The target was a BLUF domain-containing protein from Pseudomonadota.

Target sequence: MDMSDLACWMYISRATILREDADQAIDAIVAVSRPRNAALQITGALVFSGDSFAQAIEGPAEAVAELRALIARDMRHAELMTVADGEQSSRDFASWSLAYSGTAHFVAREIERIRAAIHSEPYHSQRDLRRLLGELSS

Starting nanobody (VHH), numbered sequentially along the chain: EVKLVESGGGLVQPGGSLRLSCAASGSNSNLLEMGWYRQTPGKQRDLVADISIFGFTYYGDSVKGRFTISRDNTKNTVYLQMNSLKPEDTAVYYCYGENRSGVTYWGQGTQVTVSS

Structure prediction before any mutation:
């Protein structure tokens, strides 16, 4: 019905999860997120780099706003920085998934580069994070 | 299980060139990231260069501008073109890789010796 109400939100945050607990914590996040996001018609991708989370969520505007509020209160991360938000004409993701969890150097370096540039290069930061999430999801 | 096999090492004079290759084989050998570390006796391994399956590259400061990393995803093979070699580049070069689940793999190493 209402394709004009498609919204998106992308963020980067610092994980507060200890490295030795990361596998269990990520499994717990996915176990809750996958069914909740499907029920809310939320698609997107989550990335965990060991030190940081990055995520895109897209879906009905009210659902995105509700999930954004829940994510902002989640104690498993801090220093949340919005990279992009607003209306979107089409979905970039077919479903919601954990696109990556690991220690590959390029993932961590790209997230930190984007984080450092959010305020000075906002449009490049948005483009680059969307690319990273999309490539890791494919 | 993934296996990494290096080739291309050897003895070369200062100012010369070598090309290293590393082929990944085995189940799940589509590695998210591949690259090289190098080690001299008595020292820790140093990251030389890496490249993601998507083409993101990184070079250590001491090799930037002289070395070029590339990969052929259809062959699961990474290459290191080493130009303008110096005696301080002498080391054992180890191929390295990481899969999408964060599991790391190492090759056996190949000796590069830069000497007159």
């Amino acid at each position: 019905m209402d394709m004009s109400d498609l919204a998106c939100w992308m963020y980067i945050s610092r994980a507060t999860i200890l490295r030795e607990d990361a596998d269990q914590a990520i499994d717990a996040i996915v176990a809750v997120s996958r069914p909740r996001n499907a029920a809310l018609q939320i698609t997107g991708a989550l990335v965990f780099s060991g030190d940081s989370f990055a995520q895109a969520i897209e879906g009905p505007a009210e659902a995105v706003a509700e999930l954004r509020a829940l994510i902002a209160r989640d104690m498993r991360h801090a220093e949340l920085m919005t990279v992009a938000d607003g209306e979107q004409s089409s979905r970039d993701f077919a479903s919601w998934s954990l696109a990556y969890s690991g220690t590959a150097h390029f993932v961590a370096r790209e997230i930190e580069r984007i984080r450092a540039a959010i305020h000075s290069e906002p449009y490049h930061s948005q483009r680059d994070l969307r690319r990273l999430l999309g490539e890791l999801s494919s | 299980e993934v296996k990494l096999v290096e080739s291309g090492g050897g003895l070369v004079q200062p100012g010369g060139s070598l090309r290293l290759s590393c082929a990944a084989s085995g189940s799940n050998s589509n590695l998210l990231e591949m690259g090289w570390y190098r080690q001299t006796p008595g020292k820790q391994r140093d990251l030389v260069a890496d490249i993601s399956i998507f083409g993101f590259t990184y070079y250590g400061d001491s090799v930037k501008g002289r070395f070029t990393i590339s990969r052929d995803n259809t062959k699961n093979t990474v290459y290191l073109q080493m130009n303008s070699l110096k005696p301080e580049d002498t080391a054992v070069y180890y191929c390295y890789g990481e899969n999408r689940s964060g599991v790391t793999y190492w090759g056996q190493g190949t000796q590069v010796t830069v000497s007159s």

All structures and outcomes here were computed, and none was checked by experiment.

Glu33Gln+Gly102Glu in the binder was expected to lower affinity for the target sharply compared with the starting design, the first baseline. Glu33, in CDR1, had rested against target Ala104, His105 and Phe106, hydrogen bonding to the backbone of the latter two and to the His105 side chain. Binder Gly102, in CDR3, had only grazed target Ser101 and Gly102. The candidate had no reliable docked structure. Glutamine may be a poorer partner for backbone NH groups than a carboxylate, or the new glutamate may have crowded the target loop, but the two effects could not be separated.

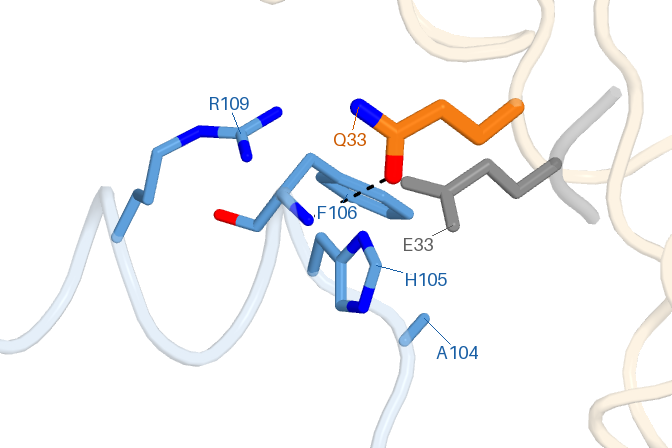
Glu33Gln is shown near target Ala104, His105, Phe106 and Arg109, with the old side chain in gray, the new one in orange and target residues in blue. Throughout, dashed lines are the polar contacts of just the one model drawn; the description keeps to bonds found in a majority of the models.

Predicted binding after Ser52Asn+Gly102Ala was much weaker. The binder's small CDR2 residue Ser52 had sat against target Phe106, while its Gly102 lay at the fringe of the interface. Both replacements added bulk, and the model could no longer place the binder with confidence. Either site might have been short of room.

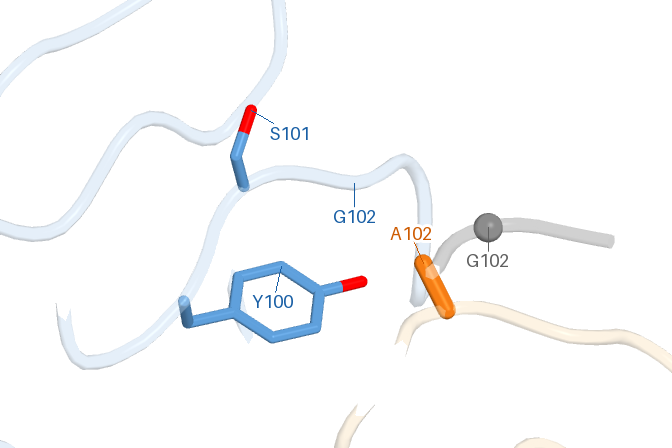
Binder Gly102Ala is shown beside target Tyr100, Ser101 and Gly102.

Phe56Tyr in CDR2 was computed to be unfavorable for binding. The phenylalanine had lain against target Phe106 and Glu110. Tyrosine kept Glu110 but left Phe106, packing against Arg113 and hydrogen bonding to Arg113, Asp128 and Arg131.

The whole binder shifted as well. Its Phe54 gained contact with target Arg131 and Leu132, and its Glu98 bonded to the His105 backbone. However, binder Leu32 lost target Tyr100, and Glu33 lost both Ala104 and its bond to the His105 backbone. In this setting, the new polar contacts apparently did not make up for the loosened CDR1.

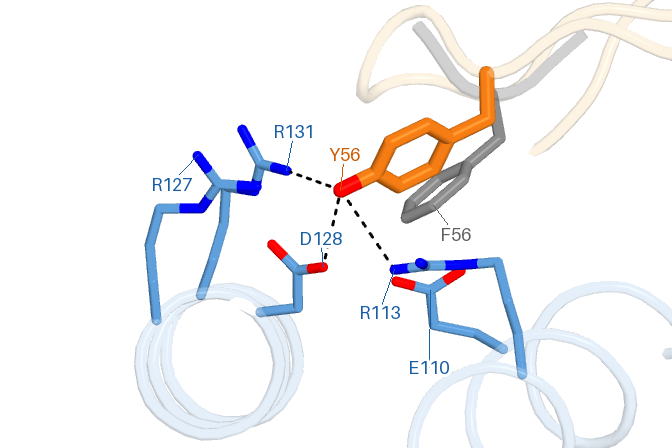
Phe56Tyr is shown with target Glu110, Arg113, Asp128 and Arg131, the old binder laid onto the new pose.

The modelled interaction between the target and the Phe54Thr variant suffered badly. Binder Phe54, also in CDR2, had spanned target Phe106, Glu135 and Leu136, and with threonine no dependable pose emerged. A short, partly polar side chain probably could not cover the surface that the ring had covered.

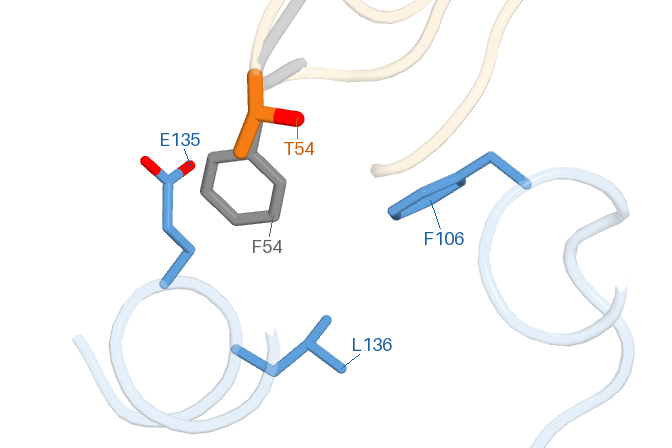
Phe54Thr is shown with target Phe106, Glu135 and Leu136, the variant laid onto the baseline pose.

With Ser52Arg, the binder was predicted to hold the target far less firmly, and no convincing complex was found. Serine's contact had been with target Phe106. Arginine put a long, charged side chain next to that ring and near the positive target Arg109. This single replacement suggested that position 52 had little space to spare, which would also fit the earlier asparagine candidate.

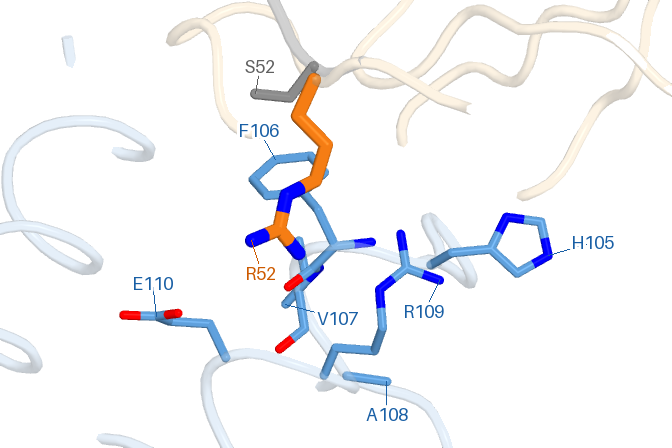
Ser52Arg is shown among target His105, Phe106, Arg109 and Glu110, the variant laid onto the baseline pose.

The Phe54Lys variant's computed affinity was much lower than the baseline's. Lysine could in principle have paired with target Glu135, but the binder did not settle into a credible position. The original ring had also touched target Phe106 and Leu136, so this site seemed to need a broad nonpolar face more than a complementary charge.

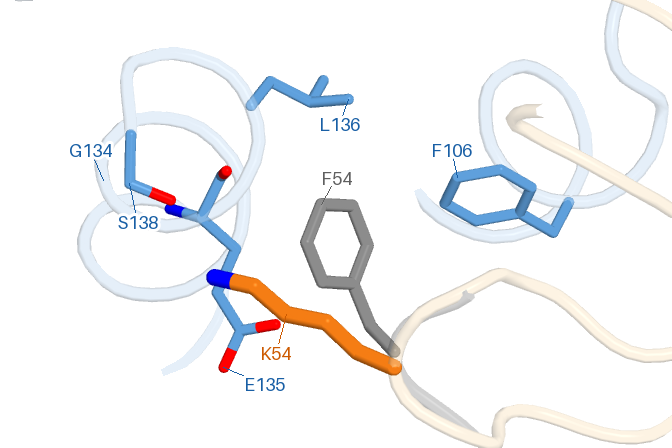
Phe54Lys is shown with target Phe106, Glu135 and Leu136, the variant laid onto the baseline pose.

Leu32Arg+Phe56Arg was expected to cut affinity severely. Binder Leu32 had nestled among target Tyr100, Phe106 and Leu136, and binder Phe56 had touched Phe106 and Glu110. No trustworthy arrangement remained with the two arginines. Bringing charges into a largely hydrophobic patch was a plausible cause, although neither replacement was tested alone.

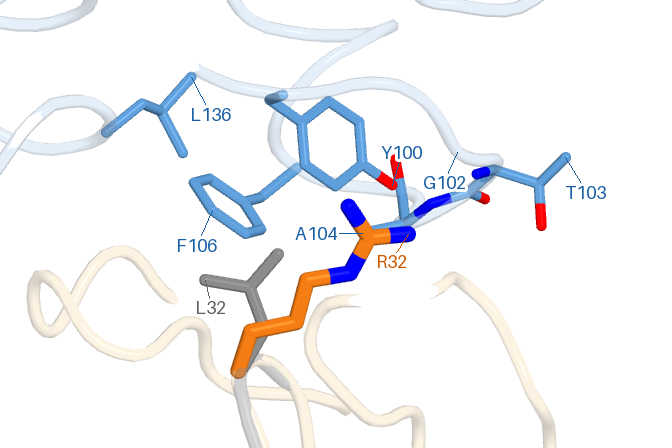
Leu32Arg is shown with target Tyr100, Phe106 and Leu136, the variant laid onto the baseline pose.

Modelled binding after Glu98Leu was much stronger, and this candidate became the baseline. The CDR3 glutamate had hydrogen bonded to the side chains of target Tyr100 and Thr103 and to the backbone of Thr103 and Ala104, while packing against those last two residues. Leucine kept only the packing on Ala104.

Elsewhere, the backbone of binder Phe54 bonded to target Arg131, binder Phe56 reached that same arginine, and binder Arg100 bonded to the Ala99 backbone. Binder Glu33 and Tyr37 lost their bonds to the His105 side chain. Burying a carboxylate means stripping away its water, and the glutamate's hydrogen bonds may not have repaid that cost. Leucine could cover the alanine without such a penalty.

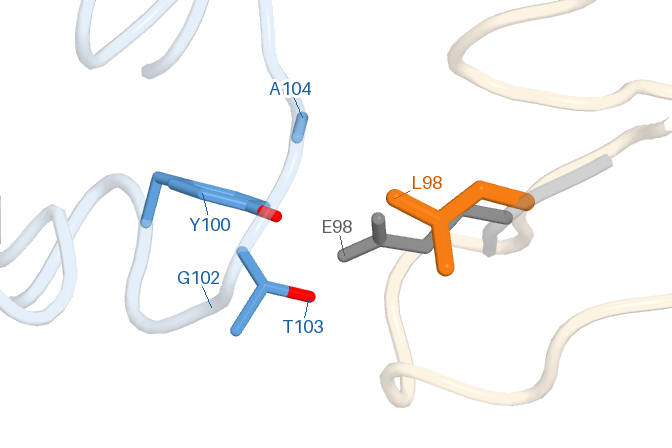
Glu98Leu is shown against target Tyr100, Thr103 and Ala104.

Val103Gln had essentially no effect on predicted binding. Neither valine nor glutamine at this binder CDR3 position made a lasting contact with the target, which probably explained the tolerance. The baseline kept its valine.

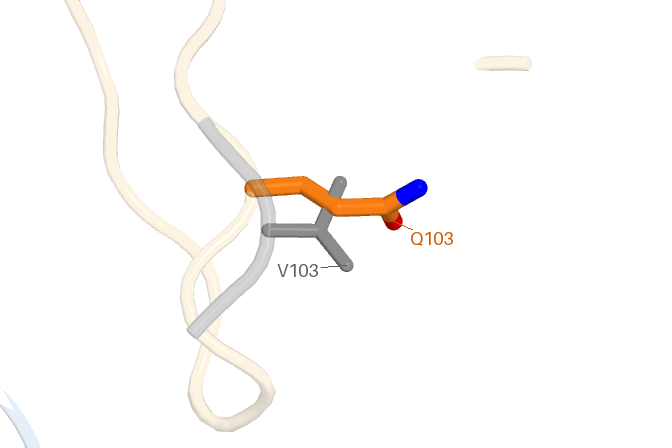
Binder Val103Gln is shown with no target residue close enough to draw.

The computed interaction suffered heavily in the Glu33Gln+Asp50Gly variant, which could not be docked with any certainty. Binder Glu33 had still been gripping the backbone of target His105 and Phe106. Binder Asp50, in CDR2, had formed a hydrogen bond to His105 and a salt bridge to Arg109. Removing both negative charges likely undid the polar anchoring at the start of this target helix, though each one's share was unknown.

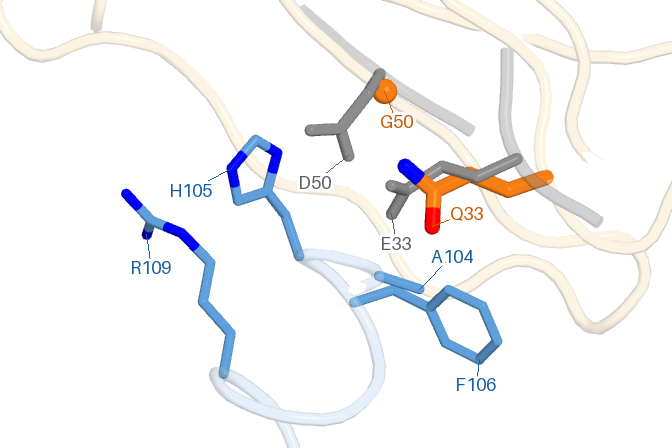
Glu33Gln+Asp50Gly is shown with target Ala104, His105, Phe106 and Arg109.

With Thr57Ile+Tyr58Gly, the binder held the target more firmly in the prediction, and both CDR2 replacements were carried forward. Tyr58 had packed against target Arg109, whereas Thr57 had made no persistent contact. Afterwards, Ile57 and Gly58 each only brushed that arginine.

The other changes centered on target His105, which regained its hydrogen bond to framework Tyr37, gained packing from framework Leu47 and lost its bond to binder Asp50. Removing the tyrosine ring might have let the framework settle closer. The local contacts did not explain the gain, though, and neither replacement could be credited individually.

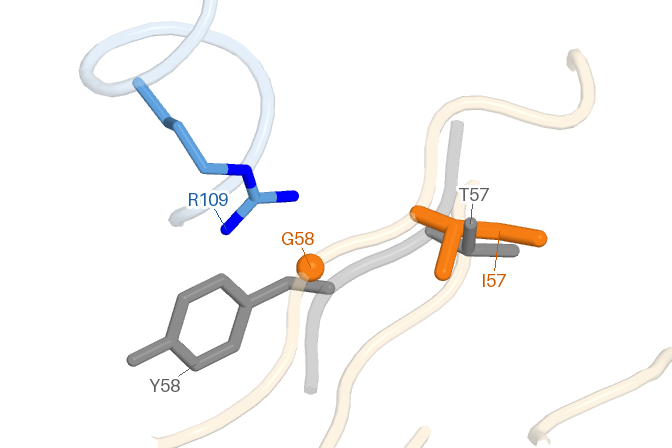
Thr57Ile+Tyr58Gly is shown next to target Arg109.

The Glu33Ser+Gly58Met variant's predicted affinity was far below that of the new baseline, and its placement on the target was unresolved. Serine was probably too short to reproduce Glu33's bonds to the backbone of target His105 and Phe106. Methionine also restored bulk near target Arg109. Since tyrosine at 58 had been compatible with a stable pose, position 33 was the likelier cause.

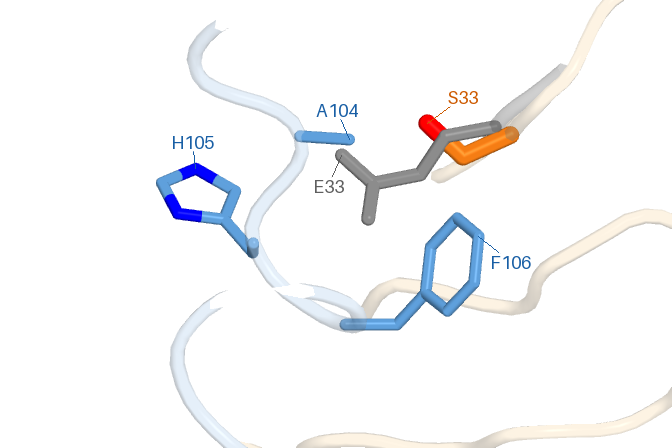
Glu33Ser is shown with target Ala104, His105 and Phe106.

Glu33Asp+Arg100Asn was expected to lower affinity greatly. This candidate still yielded a pose, in which Asp33 touched target Phe106 but had lost Ala104, His105 and the backbone hydrogen bonds. In CDR3, Arg100 had bonded to the backbone of target Ala99 and Leu136, while asparagine made no stable contact. Binder Leu47 also came away from His105. Both new side chains seemed to lack reach, and keeping the negative charge at 33 did not preserve its bonds.

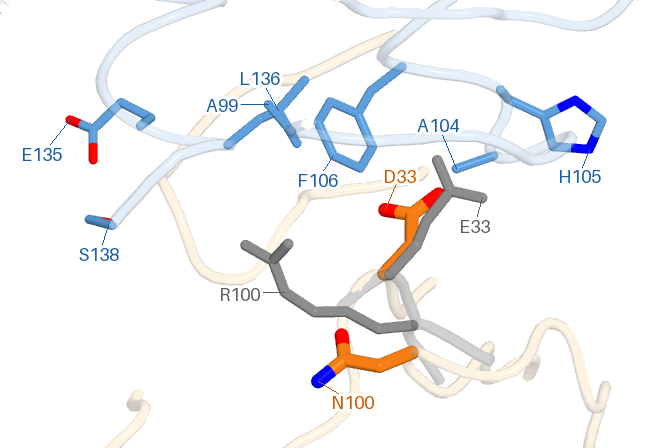
Glu33Asp+Arg100Asn is shown with target Ala99, Ala104, His105, Phe106 and Leu136.

Computed binding after Glu33Lys+Tyr96Trp was far weaker, with no well-defined complex. Lysine could not accept the hydrogen bonds that Glu33 had taken from the backbone of target His105 and Phe106, and its charge was ill suited to the positive end of a helix. Binder Tyr96, in CDR3, had only skimmed His105. The charge reversal looked like the larger problem, but crowding by tryptophan could not be excluded.

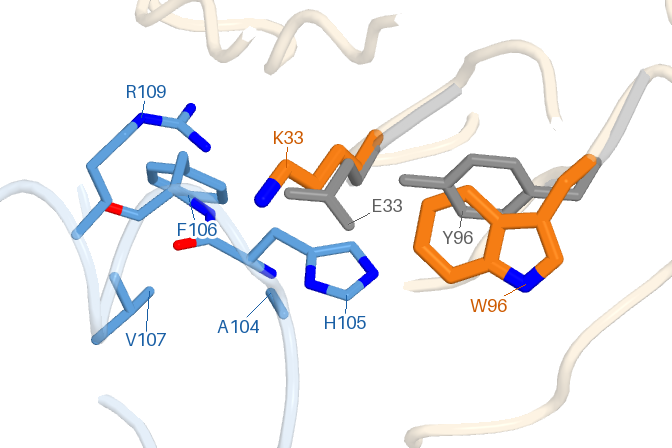
Glu33Lys+Tyr96Trp is shown with target Ala104, His105, Phe106 and Arg109, the variant laid onto the baseline pose.

Phe54Leu was predicted to be strongly unfavorable. Phenylalanine had contacted target Phe106, Glu135 and Leu136, with its backbone bonded to Arg131, and leucine retained only Glu135. Binder Phe56 also lost target Leu132, and binder Arg100 lost its bond to Ala99, although Asp50 gained packing on His105. Taken with threonine and lysine, this suggested that position 54 needed the size and flat shape of a ring, and that hydrophobicity alone was insufficient.

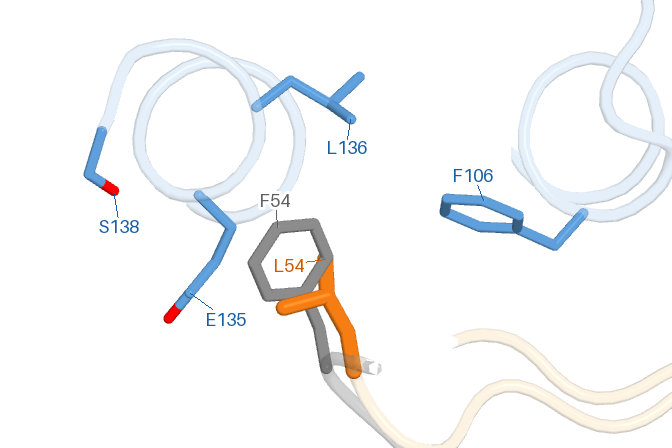
Phe54Leu is shown with target Phe106, Glu135 and Leu136.

The modelled interaction benefited from Phe56Tyr on the current baseline, and the replacement was kept. Phenylalanine had been touching target Phe106, Glu110, Arg131 and Leu132. Tyrosine gave up Arg131 but held the others, and it both packed against and hydrogen bonded to Glu135. Binder Phe54 lost its contact with target Leu136.

The same replacement had been unfavorable in the starting design, where the ring left Phe106 and the binder shifted. With Leu98, Ile57 and Gly58 present, it could apparently add a polar bond while staying on Phe106. Its value thus depended on the rest of the binder.

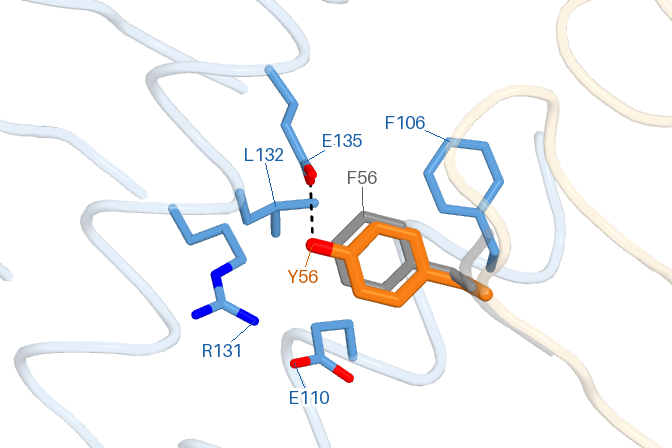
Phe56Tyr is shown with target Phe106, Glu110, Arg131, Leu132 and Glu135.

With Asp50Gln+Leu98Met, the binder was computed to hold the target less firmly. Gln50 lay against target His105 and Phe106 but lacked aspartate's salt bridge to Arg109. Met98 kept leucine's contact with Ala104 and added Thr103, while binder Arg100 lost its bond to the Ala99 backbone. The added packing seemingly did not offset the lost polar interactions, though the effect could not be assigned to one replacement.

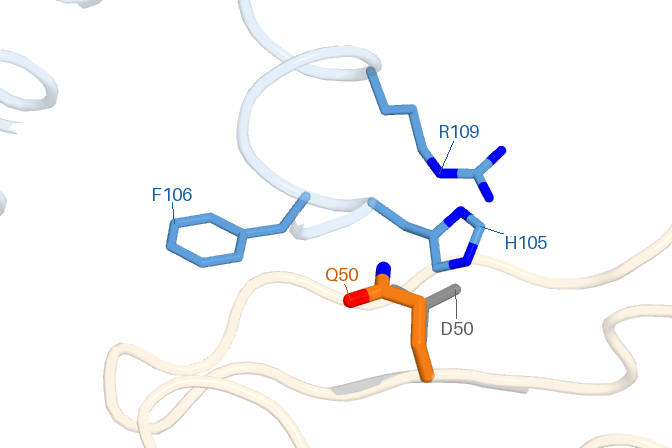
Asp50Gln is shown with target His105, Phe106 and Arg109.

The Leu32Gln variant's predicted affinity was lower than the baseline's. Leucine had bridged target Tyr100 and Phe106, while glutamine touched only Tyr100, and the bond from binder Arg100 to target Ala99 again disappeared. A polar amide was probably a poor fit between two aromatic rings, consistent with the earlier candidate carrying arginine here.

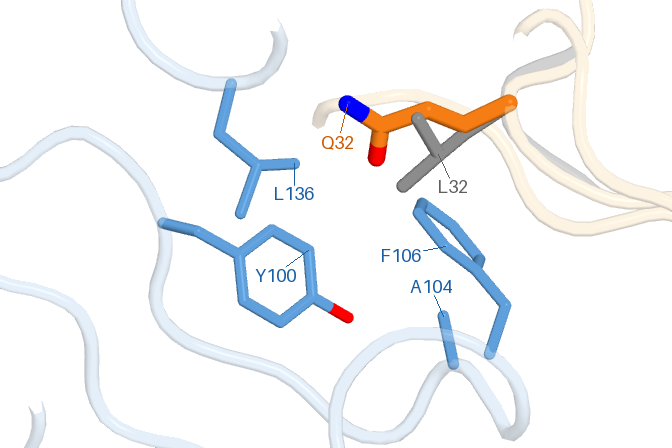
Leu32Gln is shown with target Tyr100, Ala104, Phe106 and Leu136.

The best design overall carried Phe56Tyr+Thr57Ile+Tyr58Gly+Glu98Leu. It had a confidently modelled interface and was predicted to bind far better than the starting nanobody.

Final sequence: EVKLVESGGGLVQPGGSLRLSCAASGSNSNLLEMGWYRQTPGKQRDLVADISIFGYIGYGDSVKGRFTISRDNTKNTVYLQMNSLKPEDTAVYYCYGLNRSGVTYWGQGTQVTVSS

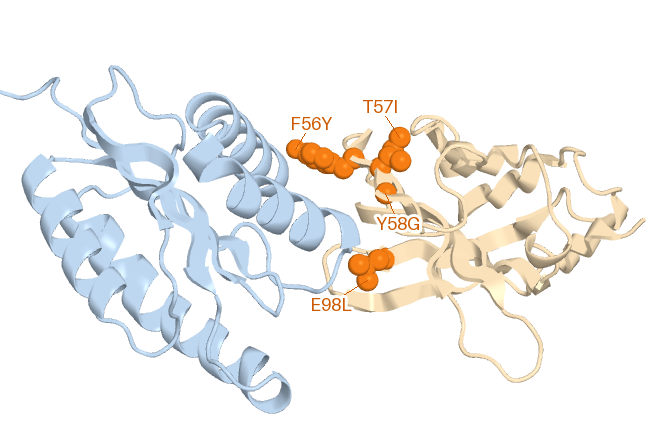
The whole final complex is shown with the target in pale blue, the binder in pale orange and the side chains that differ from the start as orange spheres.

Overall, the predictions favored a binder that enclosed target Phe106 with a hydrophobic leucine at 32, a small serine at 52 and aromatic rings at 54 and 56. Tyrosine was preferred at 56 only when it could stay on Phe106 and bond to target Glu135. Leucine at 98 suited target Ala104 much better than glutamate did, despite the hydrogen bonds given up. Isoleucine at 57 and glycine at 58 were favored as a pair, with framework Tyr37 and Leu47 meeting target His105.

The favored polar contacts were binder Glu33 on the backbone of target His105 and Phe106, Asp50 on target Arg109, and Arg100 on the backbone of target Ala99 and Leu136. Every candidate that altered those binder residues fared worse, though each also carried a second replacement. The predictions argued against shortening or neutralizing these side chains, adding bulk at 52, removing the ring at 54, or placing polar or charged groups at 32.